# Substitutions in an antibody Fv against bacterial acyl carrier protein

How does an antibody grip a surface where a few small nonpolar patches sit among charged side chains and exposed backbone? Every polar group it buries loses water and needs a new partner. That was the problem at this site of helices and loops on bacterial acyl carrier protein. Nothing was tested at the bench, and all structures and binding effects here were predicted by a model.

Target sequence: MADDIERKVIDLIARKKKLDPASVTLDSTFERLGVDSLDAADLLFTFEDDFGIVVPDEVATSMRSVGQVVDGLRRLLSTRAEAD

Starting Fv: VH: QVQLQESGPGLVKPSETLSLTCTVSGGSISSNNEIWGWIRQPPGKGLEWIGSIYGSGYAYYNPSLKSRVTISVDTSKNQFSLKMNSMTAADTAVYYCARGLVTTDSDGYRQYTSAFAYWGQGTLVTVSS VL: QSALTQPPSVSGAPGQRVAISCTGSSANIGAGLSVHWYQQLPRTAPKLLIYGNNKRPSGVPDRFSGSQSGTSASLVITGLQPEDEADYFCQSWDSSLGRLVFGTGTKVTVL

Predicted starting complex, target first:
């Protein structure tokens, strides 16, 4: 069963970049999707709003692919849930 | 050689649920990134996309049908399926399952598309009392 | 109205050139979404003919070519042969509708 985080990330990127969802996969890099630094910043803010989290700068700068975004968000949400 | 075959009832009563299965042979539904689709064609008319599913189980749908459609995958049986509720005469069509083309770009990365390169033979579903 | 409009029919004699237009919008072809083309012979499933605007899958003859410009795409068949008599559909993603769209379809008749 697909992860809700994965679905949301793919949907947001596909809508932001006006892409066919089929072309957005976990292996897709921001470079190949045409996601520039302004796009990335805007996506980051959207992810923080949608998931109710803060993404540390060192985590954000390491995210270069859709899969890395999904994994990073999962870890941040998991850590928050454990602290609560 | 990857082959797809639709199976399910050819006749469905109005208001009932259609359930179709696509069986994949000569390959597997093992890649999380590959796209598998359902497309229908009313007799003598054009093609309508119903929805698609990644091998991972994430599905996305034609918004006009989304409220009554569910697509799912069963990798252990190498199948994916379509359920469509509340069938009407307007839903009479040939139903196709299909697999999206995978290519490799010049850098060696796989590209996944909604260009459906493999199709089942299609199954006619008639909605009649 | 369909998001991708095609002429209902085109015709040509054997050996001639025919072109099939696919007229879209800024939400699909004009947004840079790739166009794919399918050939459908009578009573058969569609066959992928062109993908990514202008690329041919293995086994498709080079007399079939595709192009895209602005909000429209075109499929060209040169050296028309009797077996090319079929229905042809374009396809693209529409970012406004959030769905895959097939064109209205074009019947090619070989005279």
């Amino acid at each position: 069963m697909a992860d809700d985080i994965e679905r949301k990330v793919i949907d947001l990127i596909a809508r932001k970049k006006k892409l066919d969802p089929a072309s957005v996969t976990l292996d897709s890099t921001f470079e190949r999707l045409g996601v520039d630094s302004l796009d990335a910043a805007d996506l980051l803010f959207t992810f923080e709003d949608d998931f109710g989290i803060v993404v540390p700068d060192e985590v954000a700068t390491s995210m270069r692919s859709v899969g890395q975004v999904v994994d990073g968000l999962r870890r941040l949400l998991s850590t928050r849930a454990e602290a609560d | 050689q990857v082959q797809l075959q639709e199976s399910g009832p050819g006749l469905v009563k109005p208001s009932e649920t259609l359930s179709l299965t696509c069986t994949v042979s000569g390959g597997s539904i093992s890649s999380n990134n590959e796209i598998w689709g359902w497309i229908r064609q009313p007799p003598g008319k054009g093609l309508e996309w119903i929805g698609s599913i990644y091998g991972s189980g994430y599905a996305y749908y034609n918004p006009s049908l989304k409220s009554r459609v569910t697509i799912s995958v069963d990798t252990s049986k190498n199948q994916f399926s379509l359920k469509m509720n509340s069938m009407t005469a307007a839903d009479t069509a040939v139903y196709y399952c299909a697999r999206g083309l995978v290519t490799t770009d010049s850098d060696g990365y796989r590209q996944y598309t909604s260009a459906f390169a493999y199709w089942g033979q299609g199954t006619l579903v008639t909605v009649s009392s | 109205q369909s998001a991708l409009t095609q002429p209902p029919s085109v015709s040509g004699a054997p050996g001639q050139r025919v072109a099939i237009s696919c007229t879209g919008s800024s939400a699909n072809i004009g947004a840079g979404l790739s166009v794919h083309w399918y050939q459908q012979l009578p009573r058969t499933a569609p066959k992928l003919l062109i993908y990514g605007n202008n690329k041919r899958p293995s086994g498709v003859p080079d007399r079939f070519s595709g192009s895209q410009s602005g909000t429209s795409a075109s499929l060209v068949i040169t050296g028309l042969q009797p077996e090319d008599e079929a229905d042809y559909f374009c396809q693209s993603w529409d970012s406004s509708l959030g769905r895959l769209v097939f064109g209205t379809g074009t019947k090619v008749t070989v005279l």

Numbering runs sequentially along each chain, without an antibody numbering scheme. Each mutant was built on and compared with the parent, meaning the best design at that point.

## Heavy alanine 59 to tyrosine and light leucine 33 to glutamine

This pair greatly reduced predicted binding. In the parent, light Leu33 in CDR-L1 rested against target Leu19 and Asp20, while heavy Ala59 in CDR-H2 had no consistent contact. The mutant could not be placed reliably on the target, and this result alone could not separate the two substitutions.

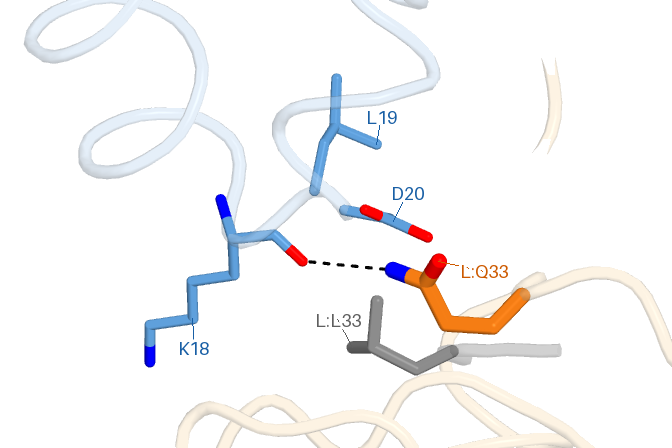
Light leucine 33 (old side chain, gray) to glutamine (new, orange), with target Lys18, Leu19 and Asp20 in blue. These views use one predicted model apiece and draw its polar contacts as dashes; the text follows the consensus of the predictions, so the two can differ.

## Light leucine 33 to phenylalanine

The phenylalanine mutant ranked far lower than the parent. Leucine's contacts with target Leu19 and Asp20 gave way to an uncertain binding geometry. Both side chains are nonpolar, so hydrophobicity was apparently not enough, and leucine's smaller, branched shape may have mattered.

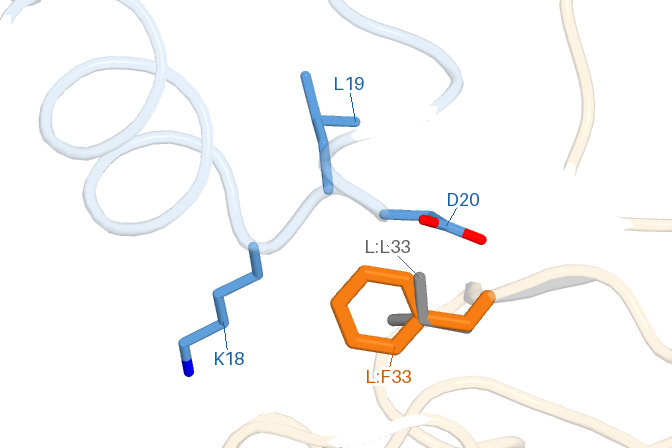
Light leucine 33 to phenylalanine, overlaid on the parent's pose beside target Lys18, Leu19 and Asp20.

## Light leucine 33 to glutamine

On its own, glutamine was also far inferior by the score. No dependable pose emerged, perhaps because a polar amide was a poor replacement for leucine against target Leu19. This substitution was therefore sufficient for a loss like the first mutant's. The starting design remained the parent.

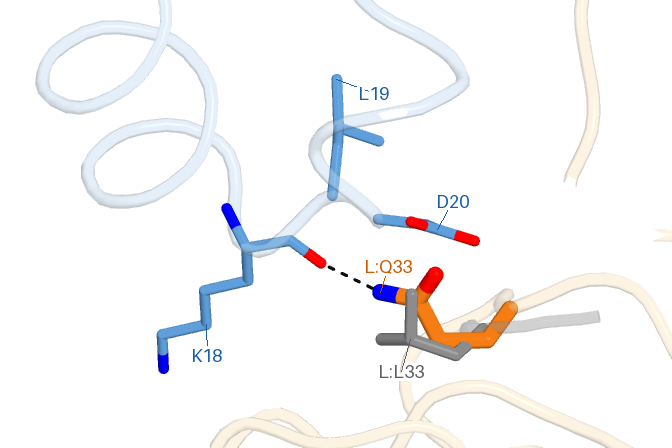
Light leucine 33 to glutamine near target Lys18, Leu19 and Asp20.

## Heavy tyrosine 54 to arginine and heavy tyrosine 109 to phenylalanine

Predicted binding improved, and this double mutant became the parent. In CDR-H2, heavy Tyr54 had hydrogen-bonded to the backbone of target Pro21 and Val24. Arginine kept both bonds, added one to the backbone of target Ala22 and packed against that residue. Its guanidinium group offers several donors, which suits a cluster of backbone carbonyls.

In CDR-H3, heavy Phe109 lay against target Arg32 just as tyrosine had. The contacts suggested arginine as the source of the gain, but neither substitution was tried alone.

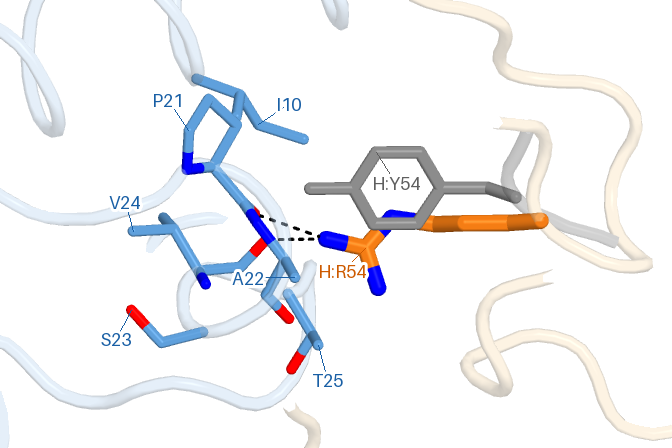
Heavy tyrosine 54 to arginine, with target Ile10 and Pro21 through Thr25.

## Heavy arginine 54 to lysine and light tryptophan 93 to aspartate

Together these substitutions sharply reduced predicted binding. The parent had held the target backbone through heavy Arg54 and covered target Asp20 and Pro21 with light Trp93 in CDR-L3, whereas the mutant had no trustworthy pose. Lysine cannot span acceptors as arginine does, and aspartate might have been repelled by target Asp20. Either could have contributed.

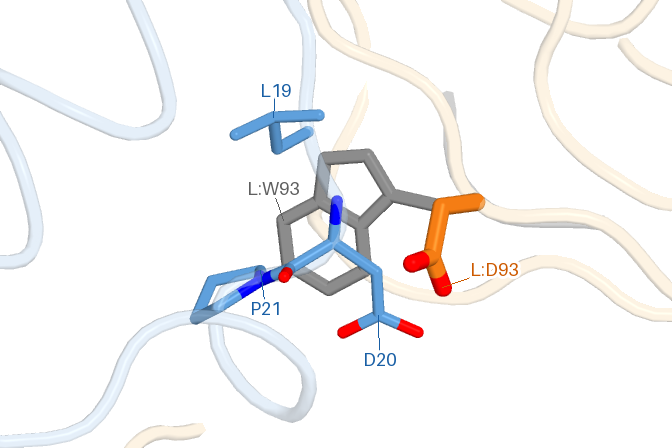
Light tryptophan 93 to aspartate, superimposed on the parent's pose with target Leu19, Asp20 and Pro21.

## Light tryptophan 93 to methionine

With methionine here, the design ranked much lower. Tryptophan's packing against target Asp20 and Pro21 vanished without a stable replacement. The pose shifted, and heavy Arg54 stopped packing against target Ala22. A flexible chain probably could not reproduce the broad, flat face that an indole offers to proline.

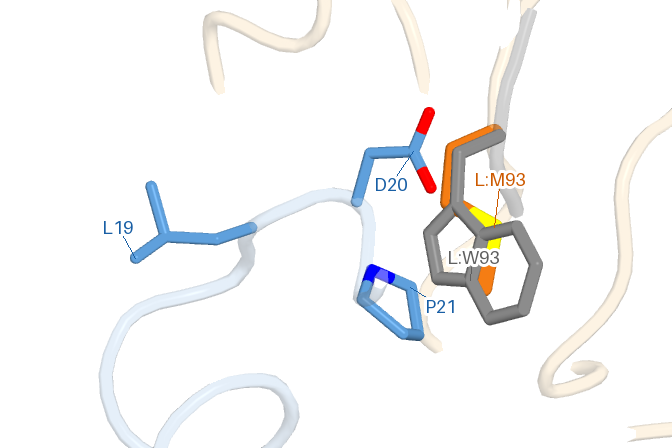
Light tryptophan 93 to methionine beside target Leu19, Asp20 and Pro21.

## Heavy arginine 54 to phenylalanine

This mutant was far inferior to the parent by the score. Arginine had bonded to the backbone of target Pro21, Ala22 and Val24, and without it the complex could not be modelled with confidence. Unlike arginine and the original tyrosine, phenylalanine has no side-chain donor, which likely explained the loss.

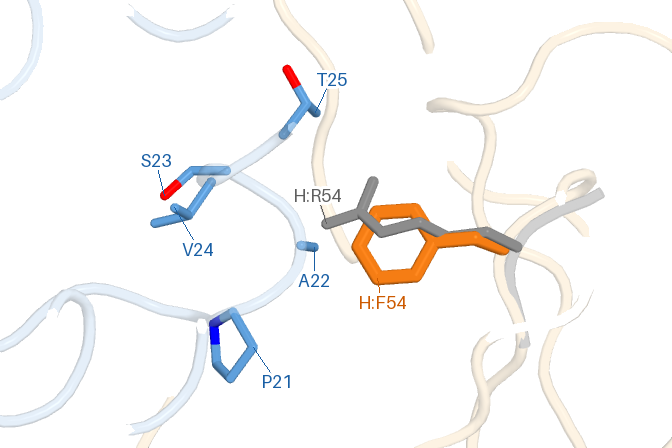
Heavy arginine 54 to phenylalanine, placed on the parent's pose with target Pro21 through Thr25.

## Heavy tyrosine 112 to histidine and heavy serine 114 to aspartate

These CDR-H3 substitutions reduced predicted binding. Heavy Tyr112 had leaned on target Thr25, and heavy Ser114 had hydrogen-bonded to target Asp20. The mutant sat differently, with histidine lacking a steady partner and aspartate only grazing target Leu38. Repulsion from target Asp20 was one plausible cause, and the smaller ring another.

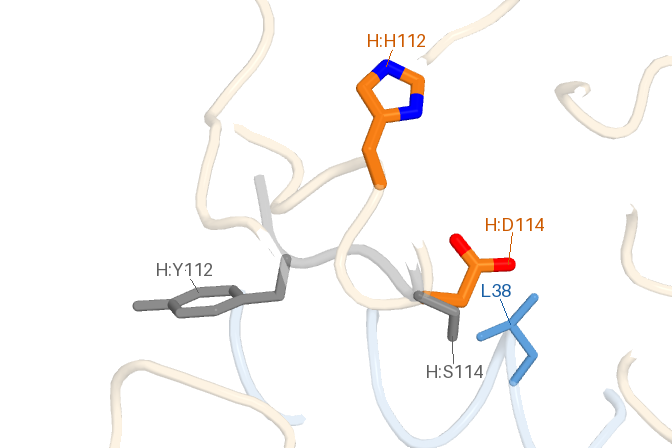
Heavy serine 114 to aspartate and tyrosine 112 to histidine, with target Leu38 and the parent overlaid on the new pose.

## Heavy alanine 59 to tyrosine

Tried alone, this substitution ranked higher and was carried into the new parent. Where alanine had made no lasting contact, tyrosine reached target Arg7, whose long side chain can lie along an aromatic ring. Neighboring heavy Tyr58 gained contact with target Pro21, although heavy Arg54 lost its packing against target Ala22. In the first mutant, light Gln33 may have masked any benefit.

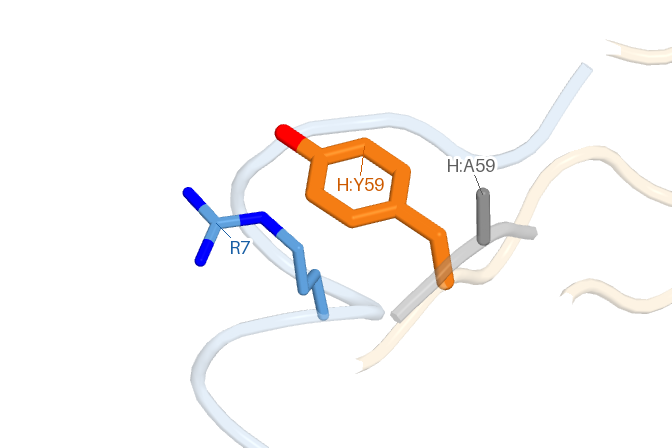
Heavy alanine 59 to tyrosine next to target Arg7.

## Heavy tyrosine 60 to asparagine and light leucine 33 to tyrosine

Predicted binding was greatly reduced. Heavy Tyr60 in CDR-H2 had packed against target Pro21, which asparagine scarcely reached. Light Tyr33 touched target Lys18, Leu19 and Asp20, where this parent's leucine had engaged only Leu19.

Elsewhere, heavy Asn33 and Ser56 gained hydrogen bonds to target Asp27 and Glu6, respectively, while heavy Tyr58 lost target Pro21 and light Ser95 lost target Lys18. The new contacts may not have repaid the uncovering of the proline, though the earlier phenylalanine result also cast suspicion on a ring at light position 33.

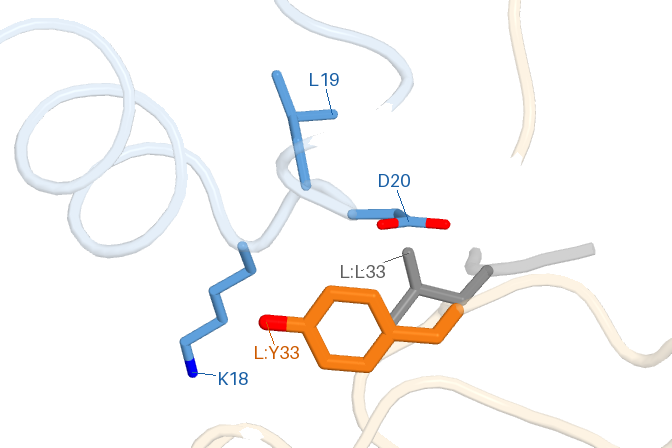
Light leucine 33 to tyrosine with target Lys18, Leu19 and Asp20.

## Heavy asparagine 33 to histidine and heavy glycine 57 to tyrosine

The mutant ranked far below the parent. In CDR-H1, heavy His33 kept asparagine's contact with target Thr25 and added packing and a hydrogen bond to target Asp27. In CDR-H2, glycine had only brushed target Ala2, whereas heavy Tyr57 met target Glu6, Ile10 and Leu26. However, the pose moved and heavy Tyr59 left target Arg7. The loop may have needed glycine's flexibility, but the contacts alone did not explain so large a drop.

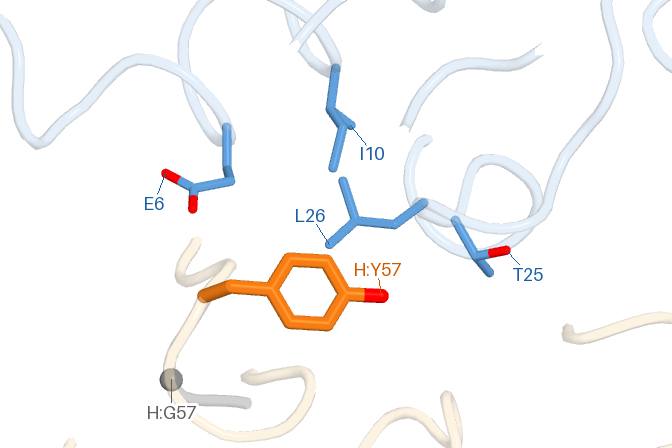
Heavy glycine 57 to tyrosine near target Glu6, Ile10, Thr25 and Leu26, with the parent superimposed on the new pose.

## Heavy tyrosine 58 to histidine and heavy aspartate 107 to tyrosine

By the score, this combination was far inferior. Heavy Tyr58 had nestled against target Arg7, Ile10 and Pro21 while hydrogen-bonding to target Asp11, and heavy Asp107 in CDR-H3 had formed a salt bridge with target Arg32. The mutant yielded no reliable pose. Shortening the aromatic side chain, removing the charge or both could have been responsible.

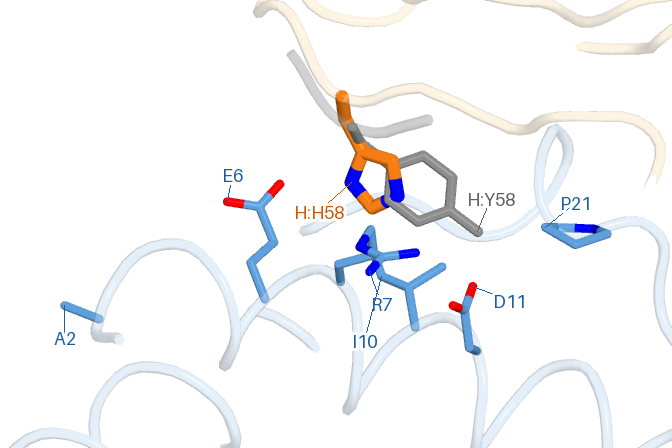
Heavy tyrosine 58 to histidine among target Ala2, Glu6, Arg7, Ile10, Asp11 and Pro21.

## Heavy tyrosine 59 to histidine

Histidine left predicted binding essentially unchanged, and the parent kept tyrosine. Heavy His59 made no persistent contact, so tyrosine's packing against target Arg7 seemed dispensable. The earlier gain over alanine may instead have come from a ring supporting the loop, though the contacts did not establish this.

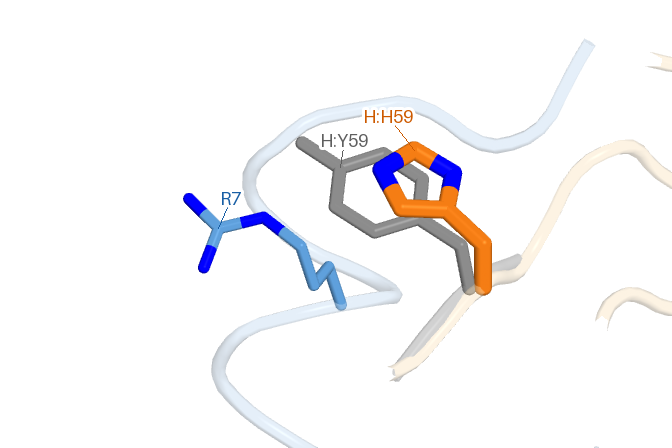
Heavy tyrosine 59 to histidine beside target Arg7.

## Light tryptophan 93 to asparagine

The asparagine mutant ranked lower. It adopted another pose, in which light Asn93 lay against target Leu38 instead of Asp20 and Pro21. As with methionine, removing the indole moved the binder, suggesting that tryptophan helped set its orientation.

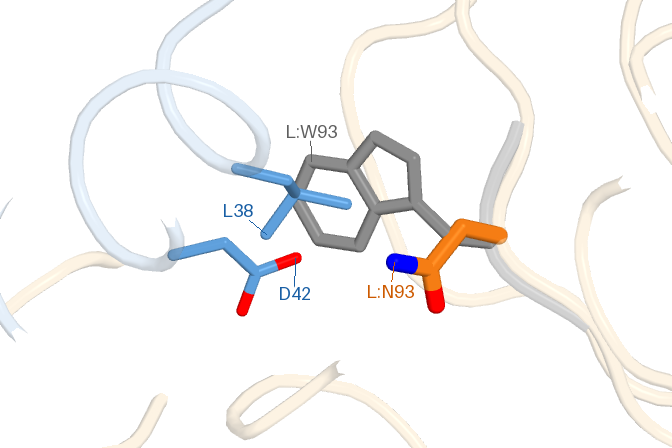
Light tryptophan 93 to asparagine with target Leu38 and Asp42, the parent overlaid on the new pose.

## Heavy threonine 113 to serine and light leucine 100 to phenylalanine

A large reduction in predicted binding followed these substitutions. Heavy Thr113 in CDR-H3 had only skimmed target Ala22, as light Leu100 in CDR-L3 had skimmed target Asp20, yet the mutant could not be positioned convincingly. Such marginal contacts did not explain the result. Packing between the antibody's own loops may have been disturbed.

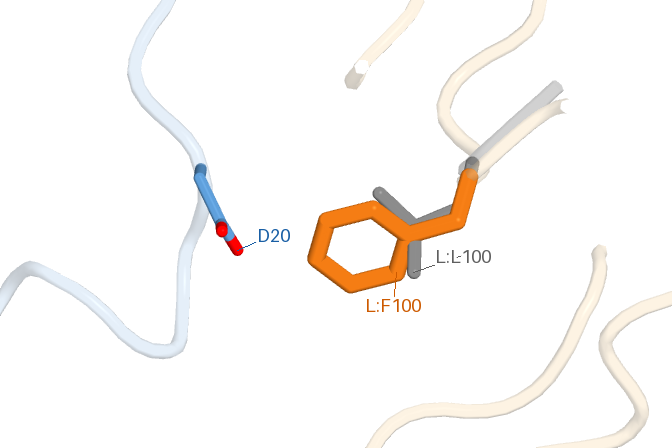
Light leucine 100 to phenylalanine near target Asp20.

## The final design and what the predictions favored

The best design carried three heavy-chain substitutions: tyrosine 54 to arginine, alanine 59 to tyrosine and tyrosine 109 to phenylalanine. It ranked far higher than the start, and its interface was predicted with moderate confidence.

Final Fv: VH: QVQLQESGPGLVKPSETLSLTCTVSGGSISSNNEIWGWIRQPPGKGLEWIGSIRGSGYYYYNPSLKSRVTISVDTSKNQFSLKMNSMTAADTAVYYCARGLVTTDSDGFRQYTSAFAYWGQGTLVTVSS VL: QSALTQPPSVSGAPGQRVAISCTGSSANIGAGLSVHWYQQLPRTAPKLLIYGNNKRPSGVPDRFSGSQSGTSASLVITGLQPEDEADYFCQSWDSSLGRLVFGTGTKVTVL

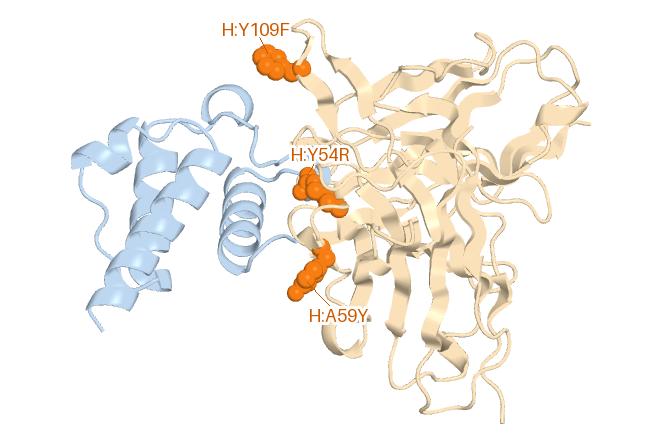
The whole final complex, with the target pale blue, the binder pale orange and side chains that differ from the start as orange spheres.

The predictions favored a binder centered on target Leu19 through Thr25. That meant hydrogen-bond donors at heavy position 54 for the exposed backbone, with arginine in the best design. It also meant aromatic rings around target Pro21 from heavy Tyr58, heavy Tyr60 and light Trp93, and leucine at light position 33 against target Leu19. Tyrosine and histidine served about equally at heavy position 59.

The favored CDR-H3 kept heavy Ser114 bonded to target Asp20 and heavy Tyr112 against target Thr25, with heavy Asp105, Asp107 and Phe109 around target Arg32. None of these was varied alone.

The predictions argued against replacing light Trp93 or Leu33, or removing the donors at heavy position 54. Less certainly, since the evidence came from paired substitutions, they disfavored acids facing target Asp20 and bulky rings at heavy position 57 or light position 100. Extra contacts brought no predicted benefit when the pose shifted or target Pro21 lost its aromatic cover.